# Exploring a minibinder interface with dihydroorotate dehydrogenase

Target, a bacterial dihydroorotate dehydrogenase: MSSLHTVATAMPLASLSLRSPLVAASGTVGSVVDFASVGSLDAYGAATAKSVSRDPWPGRPAPRIAPVGTGMLNGIGIQNPGIAAWSQTYGPRLGDTGVPIWGSAVGGDPAEFAEVAAGLESAGVQAVEVNLSCPNLEGGGMFALDPSASAAVVAAVRQAVSVPVSAKLSPNSEDIVAVAAAVAEAGADWVVLTNTVWGVGFDLETRKPLITGGIGGYSGAPLKPIALRCVWSVHQALPELPIVGCGGVRTGRDVIEYLLAGASAVALGSIHFAEPRAGRRILREAVRLARRHEARSLAEFVGEASSW

Starting design, a 67-residue minibinder: SKYSRDPLKREESFLPFLREMLDEIAAGNMTRDDALDLVADFYGVDDPDEIEAILAYLQNQFGDIQV

Folding the sequences together gives this model.
């Protein structure tokens, strides 16, 4: 076996062919167009921009961020300029990034999600990720926890756009397989597994939550086994549903592990804060590891994990 | 530099780095030059334009960083 053979990095994902399994996750590379000043996107098959709503949302007051253990709580509240300002500022520049840009939509009801998704498509994004981890203003609770509410959002977005539609699902769901099945039936082209785990921390001195919103999203290295379980469970139940794995990815080995569990692409998130150029290192590590395992492509690993 | 050149070991120091910056800002003890010095040290960069871009990136990601 030659250690010098080429390993193909292209990955099929629904109707797309990504040049790399790596995706920049929503929320860590900003709107993407300005990320080149600090990082690099040349190792990525796509980058997902920060979530946007119909109207501007101002976010929560500080403190909104708290390191906890080896992870981080974040309660920013999806601060964004709204779709009109987003489109005007970033739409003309999406082609300058060198990578396909995916939009991320949030809203309070299915009609708002659809309106935002249509605006993102008109601005030039090449796929729309539906971020279901937001309040259902009419039905109560969070969309992501309810298969029917999640499906209604995806169906509305599917009808409003012709680009691929994905749904980013919550590990906080009681039955993530049921949510995945519902959004797939409603027209999602793939799912992203997962968003953050909900958490809280407290300051002993003040006896208050560490962040002003109280409960926030917990991200970082500790999420990997949690998100991997979600990927594996969904893949076993729905083997035809493409998956983008997301959570705790720090190394090329982590990428391969997500592929083994059934992901066709793998999103990098919080690693970007410490290492804006992490994508280059992680792709190189994954290729090197694949070569040592005598693989000719990264795609060969997809779904290769087996039970006992 | 007090931070490792190994990316994974340096990554493990990011949260302590962020906590130090946020604590000093909350205490009113951090100037913009102090913040730039911390960024330069953590990321291992010496180009002023790159240091400024990283601080802006962190401020955009973590609005709590106001200097």
């Amino acid at each position: 076996m030659s250690s010098l053979h080429t390993v193909a990095t292209a990955m099929p994902l629904a109707s797309l062919s990504l040049r790399s399994p790596l995706v920049a996750a929503s929320g860590t590379v900003g709107s993407v167009v300005d990320f080149a000043s600090v990082g690099s996107l040349d190792a990525y098959g796509a980058a997902t921009a920060k979530s946007v709503s119909r109207d501007p949302w101002p976010g929560r007051p500080a403190p909104r961020i708290a390191p906890v253990g080896t992870g981080m709580l974040n309660g920013i509240g999806i601060q964004n300029p709204g779709i009109a300002a987003w489109s005007q500022t970033y739409g003309p520049r999406l082609g300058d990034t060198g990578v396909p840009i995916w939009g991320s939509a949030v809203g309070g009801d299915p009609a708002e999600f659809a309106e935002v998704a249509a605006g993102l498509e008109s601005a030039g994004v090449q796929a729309v990720e539906v971020n279901l981890s937001c309040p259902n203003l009419e039905g109560g609770g969070m969309f992501a926890l309810d298969p029917s509410a999640s499906a209604a959002v995806v169906a509305a977005v599917r009808q409003a756009v012709s680009v691929p539609v994905s749904a980013k699902l919550s590990p906080n769901s009681e039955d993530i397989v049921a949510v995945a099945a519902a959004v797939a039936e409603a027209g999602a082209d793939w799912v992203v597994l997962t968003n953050t785990v909900w958490g809280v921390g407290f300051d002993l001195e003040t006896r208050k939550p560490l962040i002003t919103g109280g409960i926030g999203g917990y991200s970082g290295a500790p999420l990997k086994p949690i998100a991997l379980r979600c990927v594996w469970s969904v893949h076993q139940a729905l083997p035809e549903l493409p998956i983008v794995g997301c959570g705790g990815v720090r190394t090329g080995r982590d990428v391969i592990e997500y592929l083994l569990a059934g992901a066709s692409a793998v999103a990098l998130g919080s690693i970007h804060f410490a290492e804006p150029r992490a994508g280059r290192r992680i792709l190189r590590e994954a290729v090197r590891l694949a070569r040592r395992h005598e693989a000719r492509s990264l795609a060969e690993f997809v779904g290769e994990a087996s039970s006992w | 530099s007090k931070y490792s050149r190994d990316p994974l070991k340096r990554e493990e120091s990011f949260l302590p780095f962020l906590r130090e910056m946020l604590d000093e800002i909350a205490a009113g003890n951090m100037t913009r030059d102090d913040a730039l010095d911390l960024v330069a040290d953590f990321y291992g960069v010496d180009d002023p334009d790159e240091i400024e871009a990283i601080l802006a990136y962190l401020q955009n990601q973590f609005g709590d960083i106001q200097v």

The binder's first helix lies along the target's Ile65–Met72 stretch and reaches its Arg250. The second meets the target around Ala274, and the third runs past its Val38 and Phe273. All structures and binding effects here come from computation, not experiment.

## Trial 1: E11W

Claim: the E11W variant and the starting design bind the target about equally. True or false?

Prediction: False; the variant binds better.

The binder's Glu11, in the first helix, forms a salt bridge with target Arg250 and touches Ile271 and Ala274. Tryptophan instead lies against the target's Gly71, Met72, Gly220, Arg250 and Ser270, and hydrogen-bonds to the Thr70 backbone. Glycines leave backbone exposed, which probably suits a broad, flat ring. E11W becomes the running best.

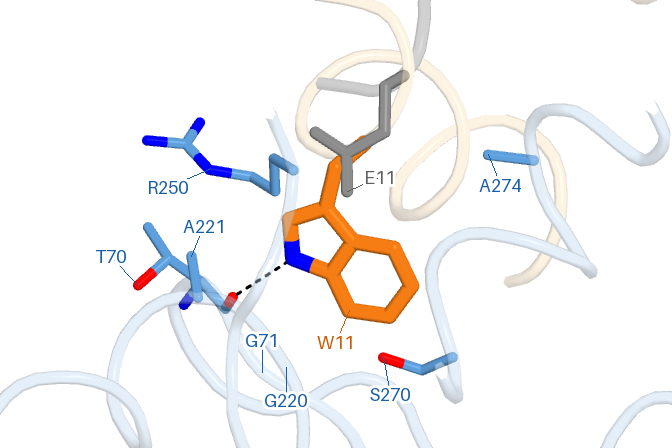
E11W near target Thr70, Gly71 and Arg250, with the old side chain gray, the new one orange and target residues blue. Dashes in these pictures mark polar contacts in a single prediction; the text goes by what most predictions agree on, which may be fewer bonds.

## Trial 2: L8G, E12D, I54L

For binding, is this variant an upgrade or a downgrade?

Prediction: An upgrade.

The binder's loop position 8 makes only glancing contact before and after. Asp12 keeps the salt bridge to target Arg250, and Leu54, in the third helix, keeps the contact with target Val38. The backbone of binder Phe62 gains a hydrogen bond to target Arg64. These small shifts don't clearly explain the gain or single out a mutation. All three join E11W in the running best.

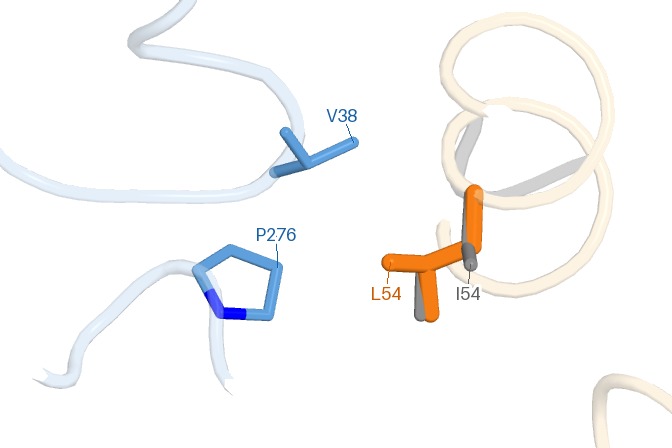
I54L beside target Val38 and Pro276.

## Trial 3: G8E, F14I, A53G

Which direction does binding move with these mutations?

Prediction: Sharply downward.

Binder Glu8 adds a backbone hydrogen bond to target Arg250, and Ile14 still meets target Phe273 and Ala274, as Phe14 does. Gly53, however, loses alanine's contact with target Ser37. Glycine may loosen the third helix, and isoleucine may fit less snugly than a ring, but the effects can't be separated.

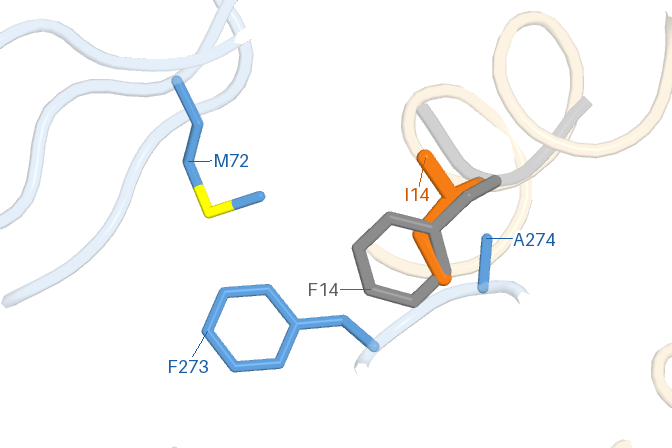
F14I with target Met72, Phe273 and Ala274.

## Trial 4: R19A, G63A, D64A

Should this be considered a gain-of-binding variant?

Prediction: No, it loses binding.

Asp64, in the binder's tail, forms a salt bridge with target Arg64 and hydrogen-bonds to the backbone of Arg64 and Ile65. Alanine can do neither, making this the likeliest cause. Binder Ala19 also retains little of arginine's contact with target Pro67, while position 63 stays peripheral.

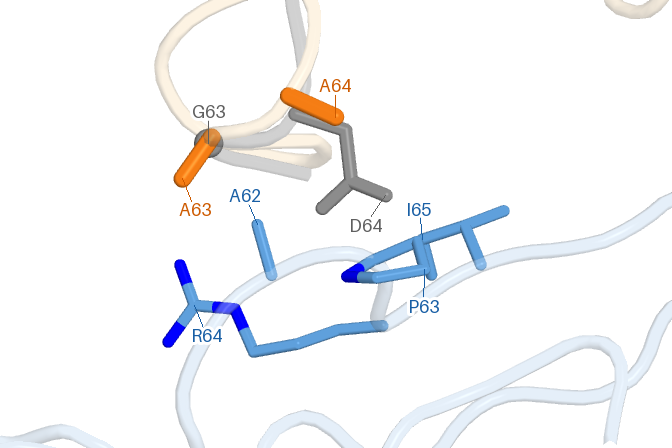
D64A and G63A beside target Ala62 through Ile65.

## Trial 5: D12E, F42M, E50K

Claim: this variant and the running best bind about equally. True or false?

Prediction: False; the variant binds far worse.

E50K turns a salt bridge with target Arg277 into a meeting of positive charges. Binder Glu12 leaves target Arg250 for Thr70, and Met42, in the second helix, loses phenylalanine's contact with target Ala274. Each could contribute, and a new salt bridge from binder Arg10 to target Glu275 doesn't compensate.

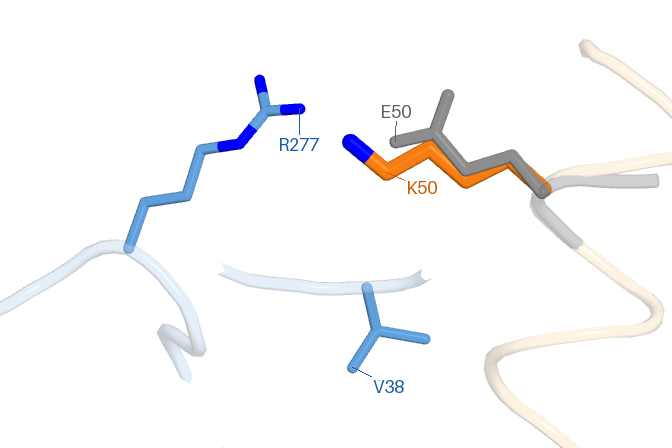
E50K near target Val38 and Arg277.

## Trial 6: F14Y

Is the F14Y variant an upgrade or a downgrade for binding?

Prediction: A large downgrade.

Binder Phe14 rests against target Phe273 and Ala274. Tyrosine adds only a hydroxyl, yet the variant cannot be placed reliably on the target. This nonpolar spot may lack room or a hydrogen-bond partner for that group.

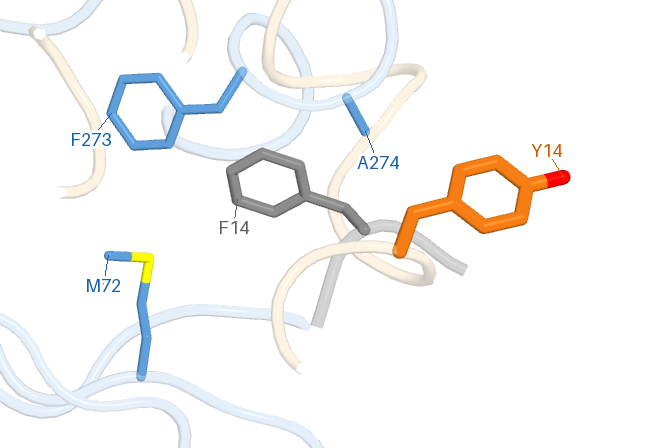
F14Y overlaid on the earlier design's pose, with target Met72, Phe273 and Ala274.

## Trial 7: Y43F, L54I, F62M

Which way does binding move with these mutations?

Prediction: Downward.

Binder Phe43 still touches target Pro276 but lacks the hydroxyl that bonds Tyr43 to the target's Phe273 backbone. Ile54 keeps target Val38. Met62 keeps target Ile65, Met72 and Phe273, though its backbone bond to Arg64 goes. The missing hydroxyl is a plausible cause, as is trading a rigid ring for flexible methionine.

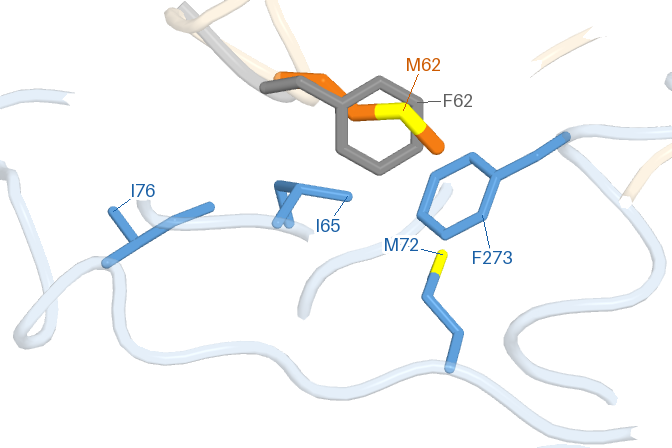
F62M among target Ile65, Met72, Ile76 and Phe273.

## Trial 8: P16E, A56D, N60D

Does this count as a gain-of-binding variant?

Prediction: No, binding is about neutral.

None of these helical positions makes lasting contact with the target, before or after, which probably explains why they tolerate acids. Binder Tyr57 loses its hydrogen bond to the target's His272 backbone at no evident cost. The running best stays unchanged.

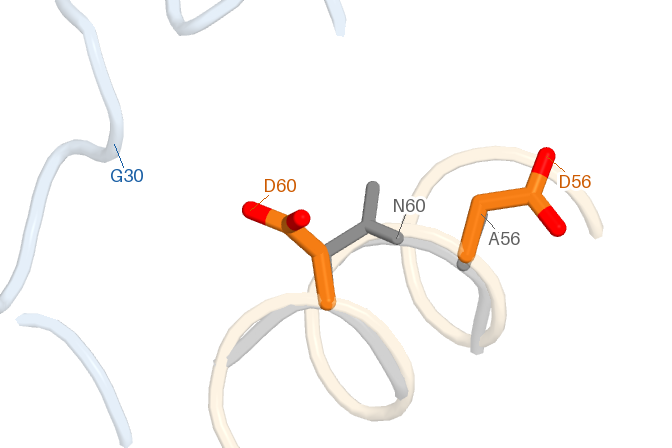
N60D and A56D with target Gly30.

## Trial 9: L15N

Claim: the L15N variant and the running best bind about equally. True or false?

Prediction: False; the variant binds worse.

Binder Leu15 lies over target Pro67, Thr70 and Gly71. Asparagine keeps Pro67 and hydrogen-bonds to the backbone of Gly69 and Gly71, but the neighboring binder Trp11 shifts away from target Gly71, Met72 and Gly220. The new bonds apparently don't repay the cost of burying a polar group and disturbing the tryptophan.

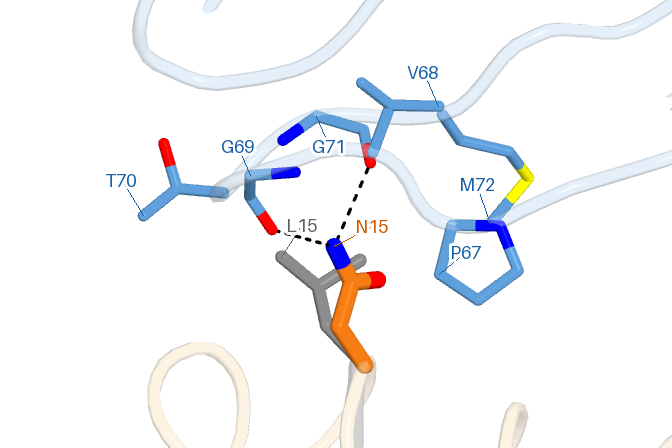
L15N along target Pro67 through Met72.

## Trial 10: R19T

For binding, is R19T an upgrade or a downgrade?

Prediction: Neither; a sideways move.

Binder Arg19 leans on target Pro67, which threonine only grazes. The backbone bond from binder Phe62 to target Arg64 also disappears. Neither contact seems essential, strengthening the suspicion on D64A in trial 4. R19T is not carried forward.

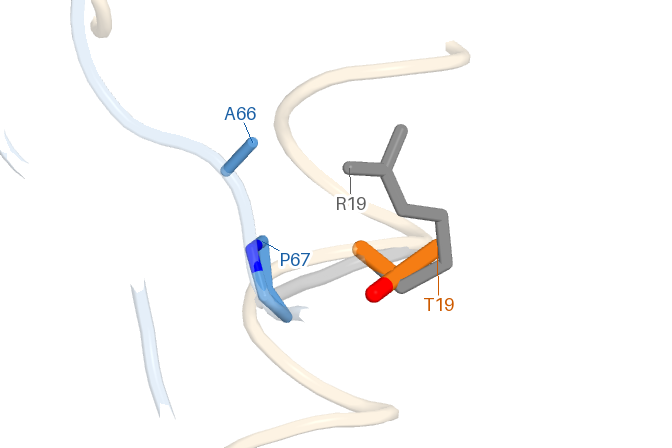
R19T beside target Ala66 and Pro67.

## Trial 11: R10K, L15N, L22V

Where does binding go with these mutations?

Prediction: Downward.

Binder Asn15 makes the same backbone bonds as in trial 9, and Trp11 again leaves target Gly71 and Gly220. Lys10 sits closer against target Ala274 than arginine does, while the shorter Val22 loses leucine's contact with target Ile65. L15N alone is unfavorable, so it could account for the decline.

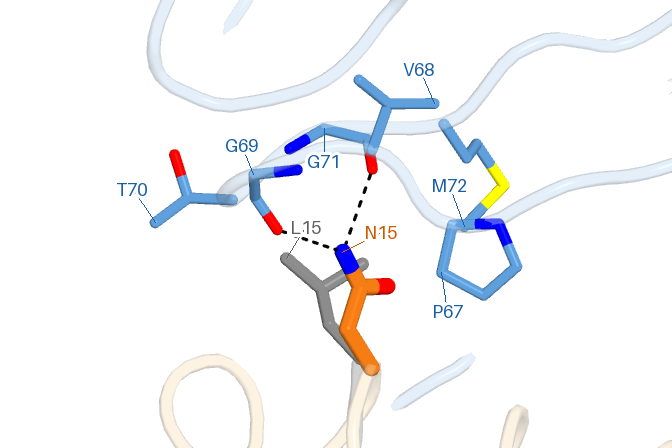
L15N in this variant, with target Pro67 through Met72.

## Trial 12: G8K, W11I, D64W

Should this be considered a gain-of-binding variant?

Prediction: No, it loses binding heavily.

No dependable bound arrangement emerges, so only the old contacts can guide us. W11I removes the ring and its hydrogen bond to target Thr70, D64W removes the acid paired with target Arg64, and G8K may put positive charge near target Arg250. Any of these could hurt.

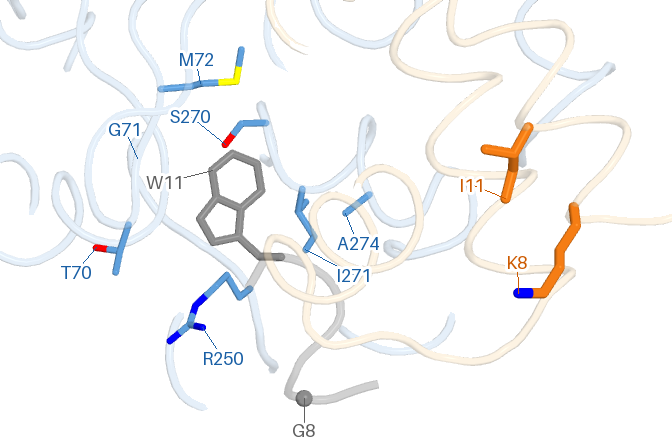
W11I and G8K overlaid on the earlier design's pose, near target Thr70, Met72 and Arg250.

## Trial 13: R19Q, L54W, Y57N

Claim: this variant and the running best bind about equally. True or false?

Prediction: False; the variant binds far worse.

Binder Tyr57 contacts target Val29, Phe35, Val38 and Phe273 and hydrogen-bonds to the backbone of Thr28 and His272. Asparagine keeps only Val38, probably leaving a nonpolar hollow unfilled. Binder Gln19 retains target Pro67, while Trp54 keeps Val38 and adds Pro276, though its bulk may also be a problem.

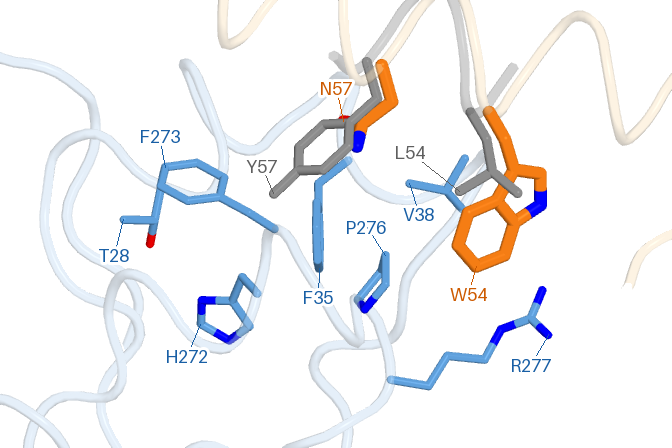
Y57N and L54W among target Thr28, Phe35, Val38, Phe273 and Pro276.

## Trial 14: Y43E, A53S, L54A

Is this variant an upgrade or a downgrade for binding?

Prediction: A large downgrade.

Its position on the target is too uncertain to read contacts from. Y43E puts a charge where a ring meets target Pro276, A53S adds a hydroxyl near target Ser37, and L54A shrinks the side chain covering target Val38. Lost nonpolar surface on two helices is a reasonable guess at the cause.

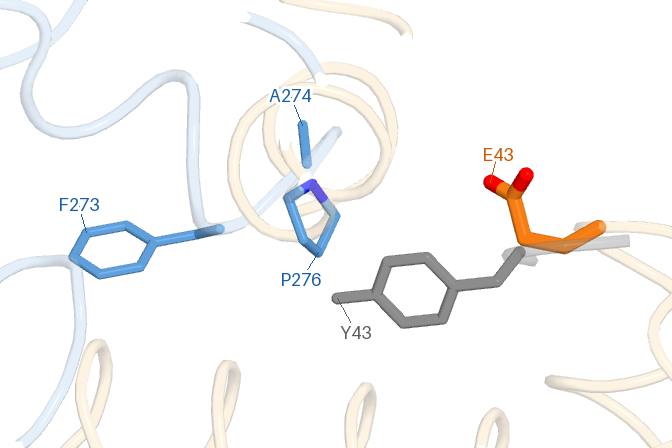
Y43E overlaid on the earlier design's pose, with target Phe273, Ala274 and Pro276.

## Trial 15: L54F, Y57F, D64F

Which direction does binding move with these mutations?

Prediction: Downward.

Binder Phe57 preserves tyrosine's nonpolar contacts but cannot bond to the target's Thr28 and His272 backbone. Phe64 touches target Ile65 but gives up aspartate's salt bridge and hydrogen bonds. Phe54 keeps target Val38 and adds Pro276. The extra nonpolar surface seemingly fails to replace the lost polar interactions.

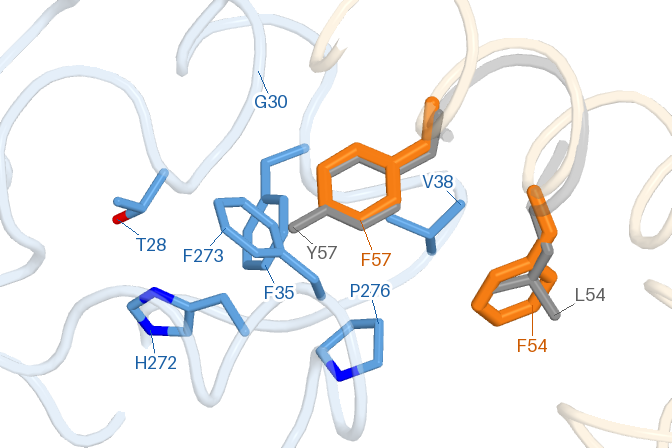
Y57F and L54F near target Thr28, Val38, His272, Phe273 and Pro276.

## What this target wants

The overall best comes from trial 2. It carries L8G, E11W, E12D and I54L, and is predicted to bind far better than the starting design.

Final sequence: SKYSRDPGKRWDSFLPFLREMLDEIAAGNMTRDDALDLVADFYGVDDPDEIEALLAYLQNQFGDIQV

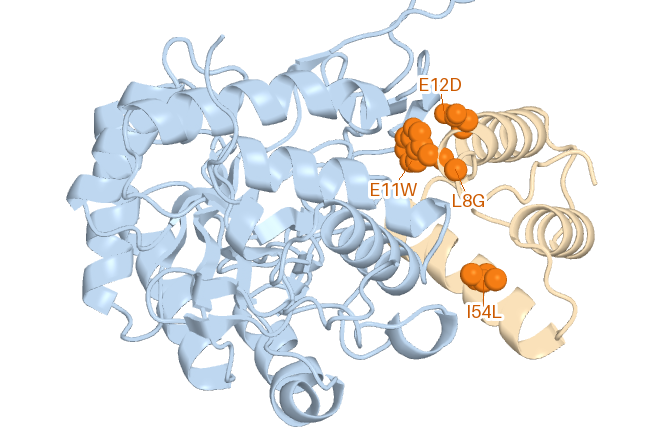
The final complex, with the target pale blue, the binder pale orange and side chains changed from the start as orange spheres.

Single mutations give the clearest advice. The predictions favor tryptophan at binder position 11, against target Gly71 and Gly220; phenylalanine at 14, against target Phe273; and leucine at 15, over target Pro67. They disfavor tyrosine at 14 and asparagine at 15.

More tentatively, combined mutations favor acids at binder positions 12, 50 and 64, facing target Arg250, Arg277 and Arg64. They also support tyrosines at 43 and 57, whose hydroxyls reach the target's backbone, and leucine at 54, against target Val38. Binder positions 16, 19, 56 and 60 look tolerant.

The modelled results caution against reversing those acids' charge, shrinking the aromatic side chains, or swapping established polar contacts for hydrophobic bulk.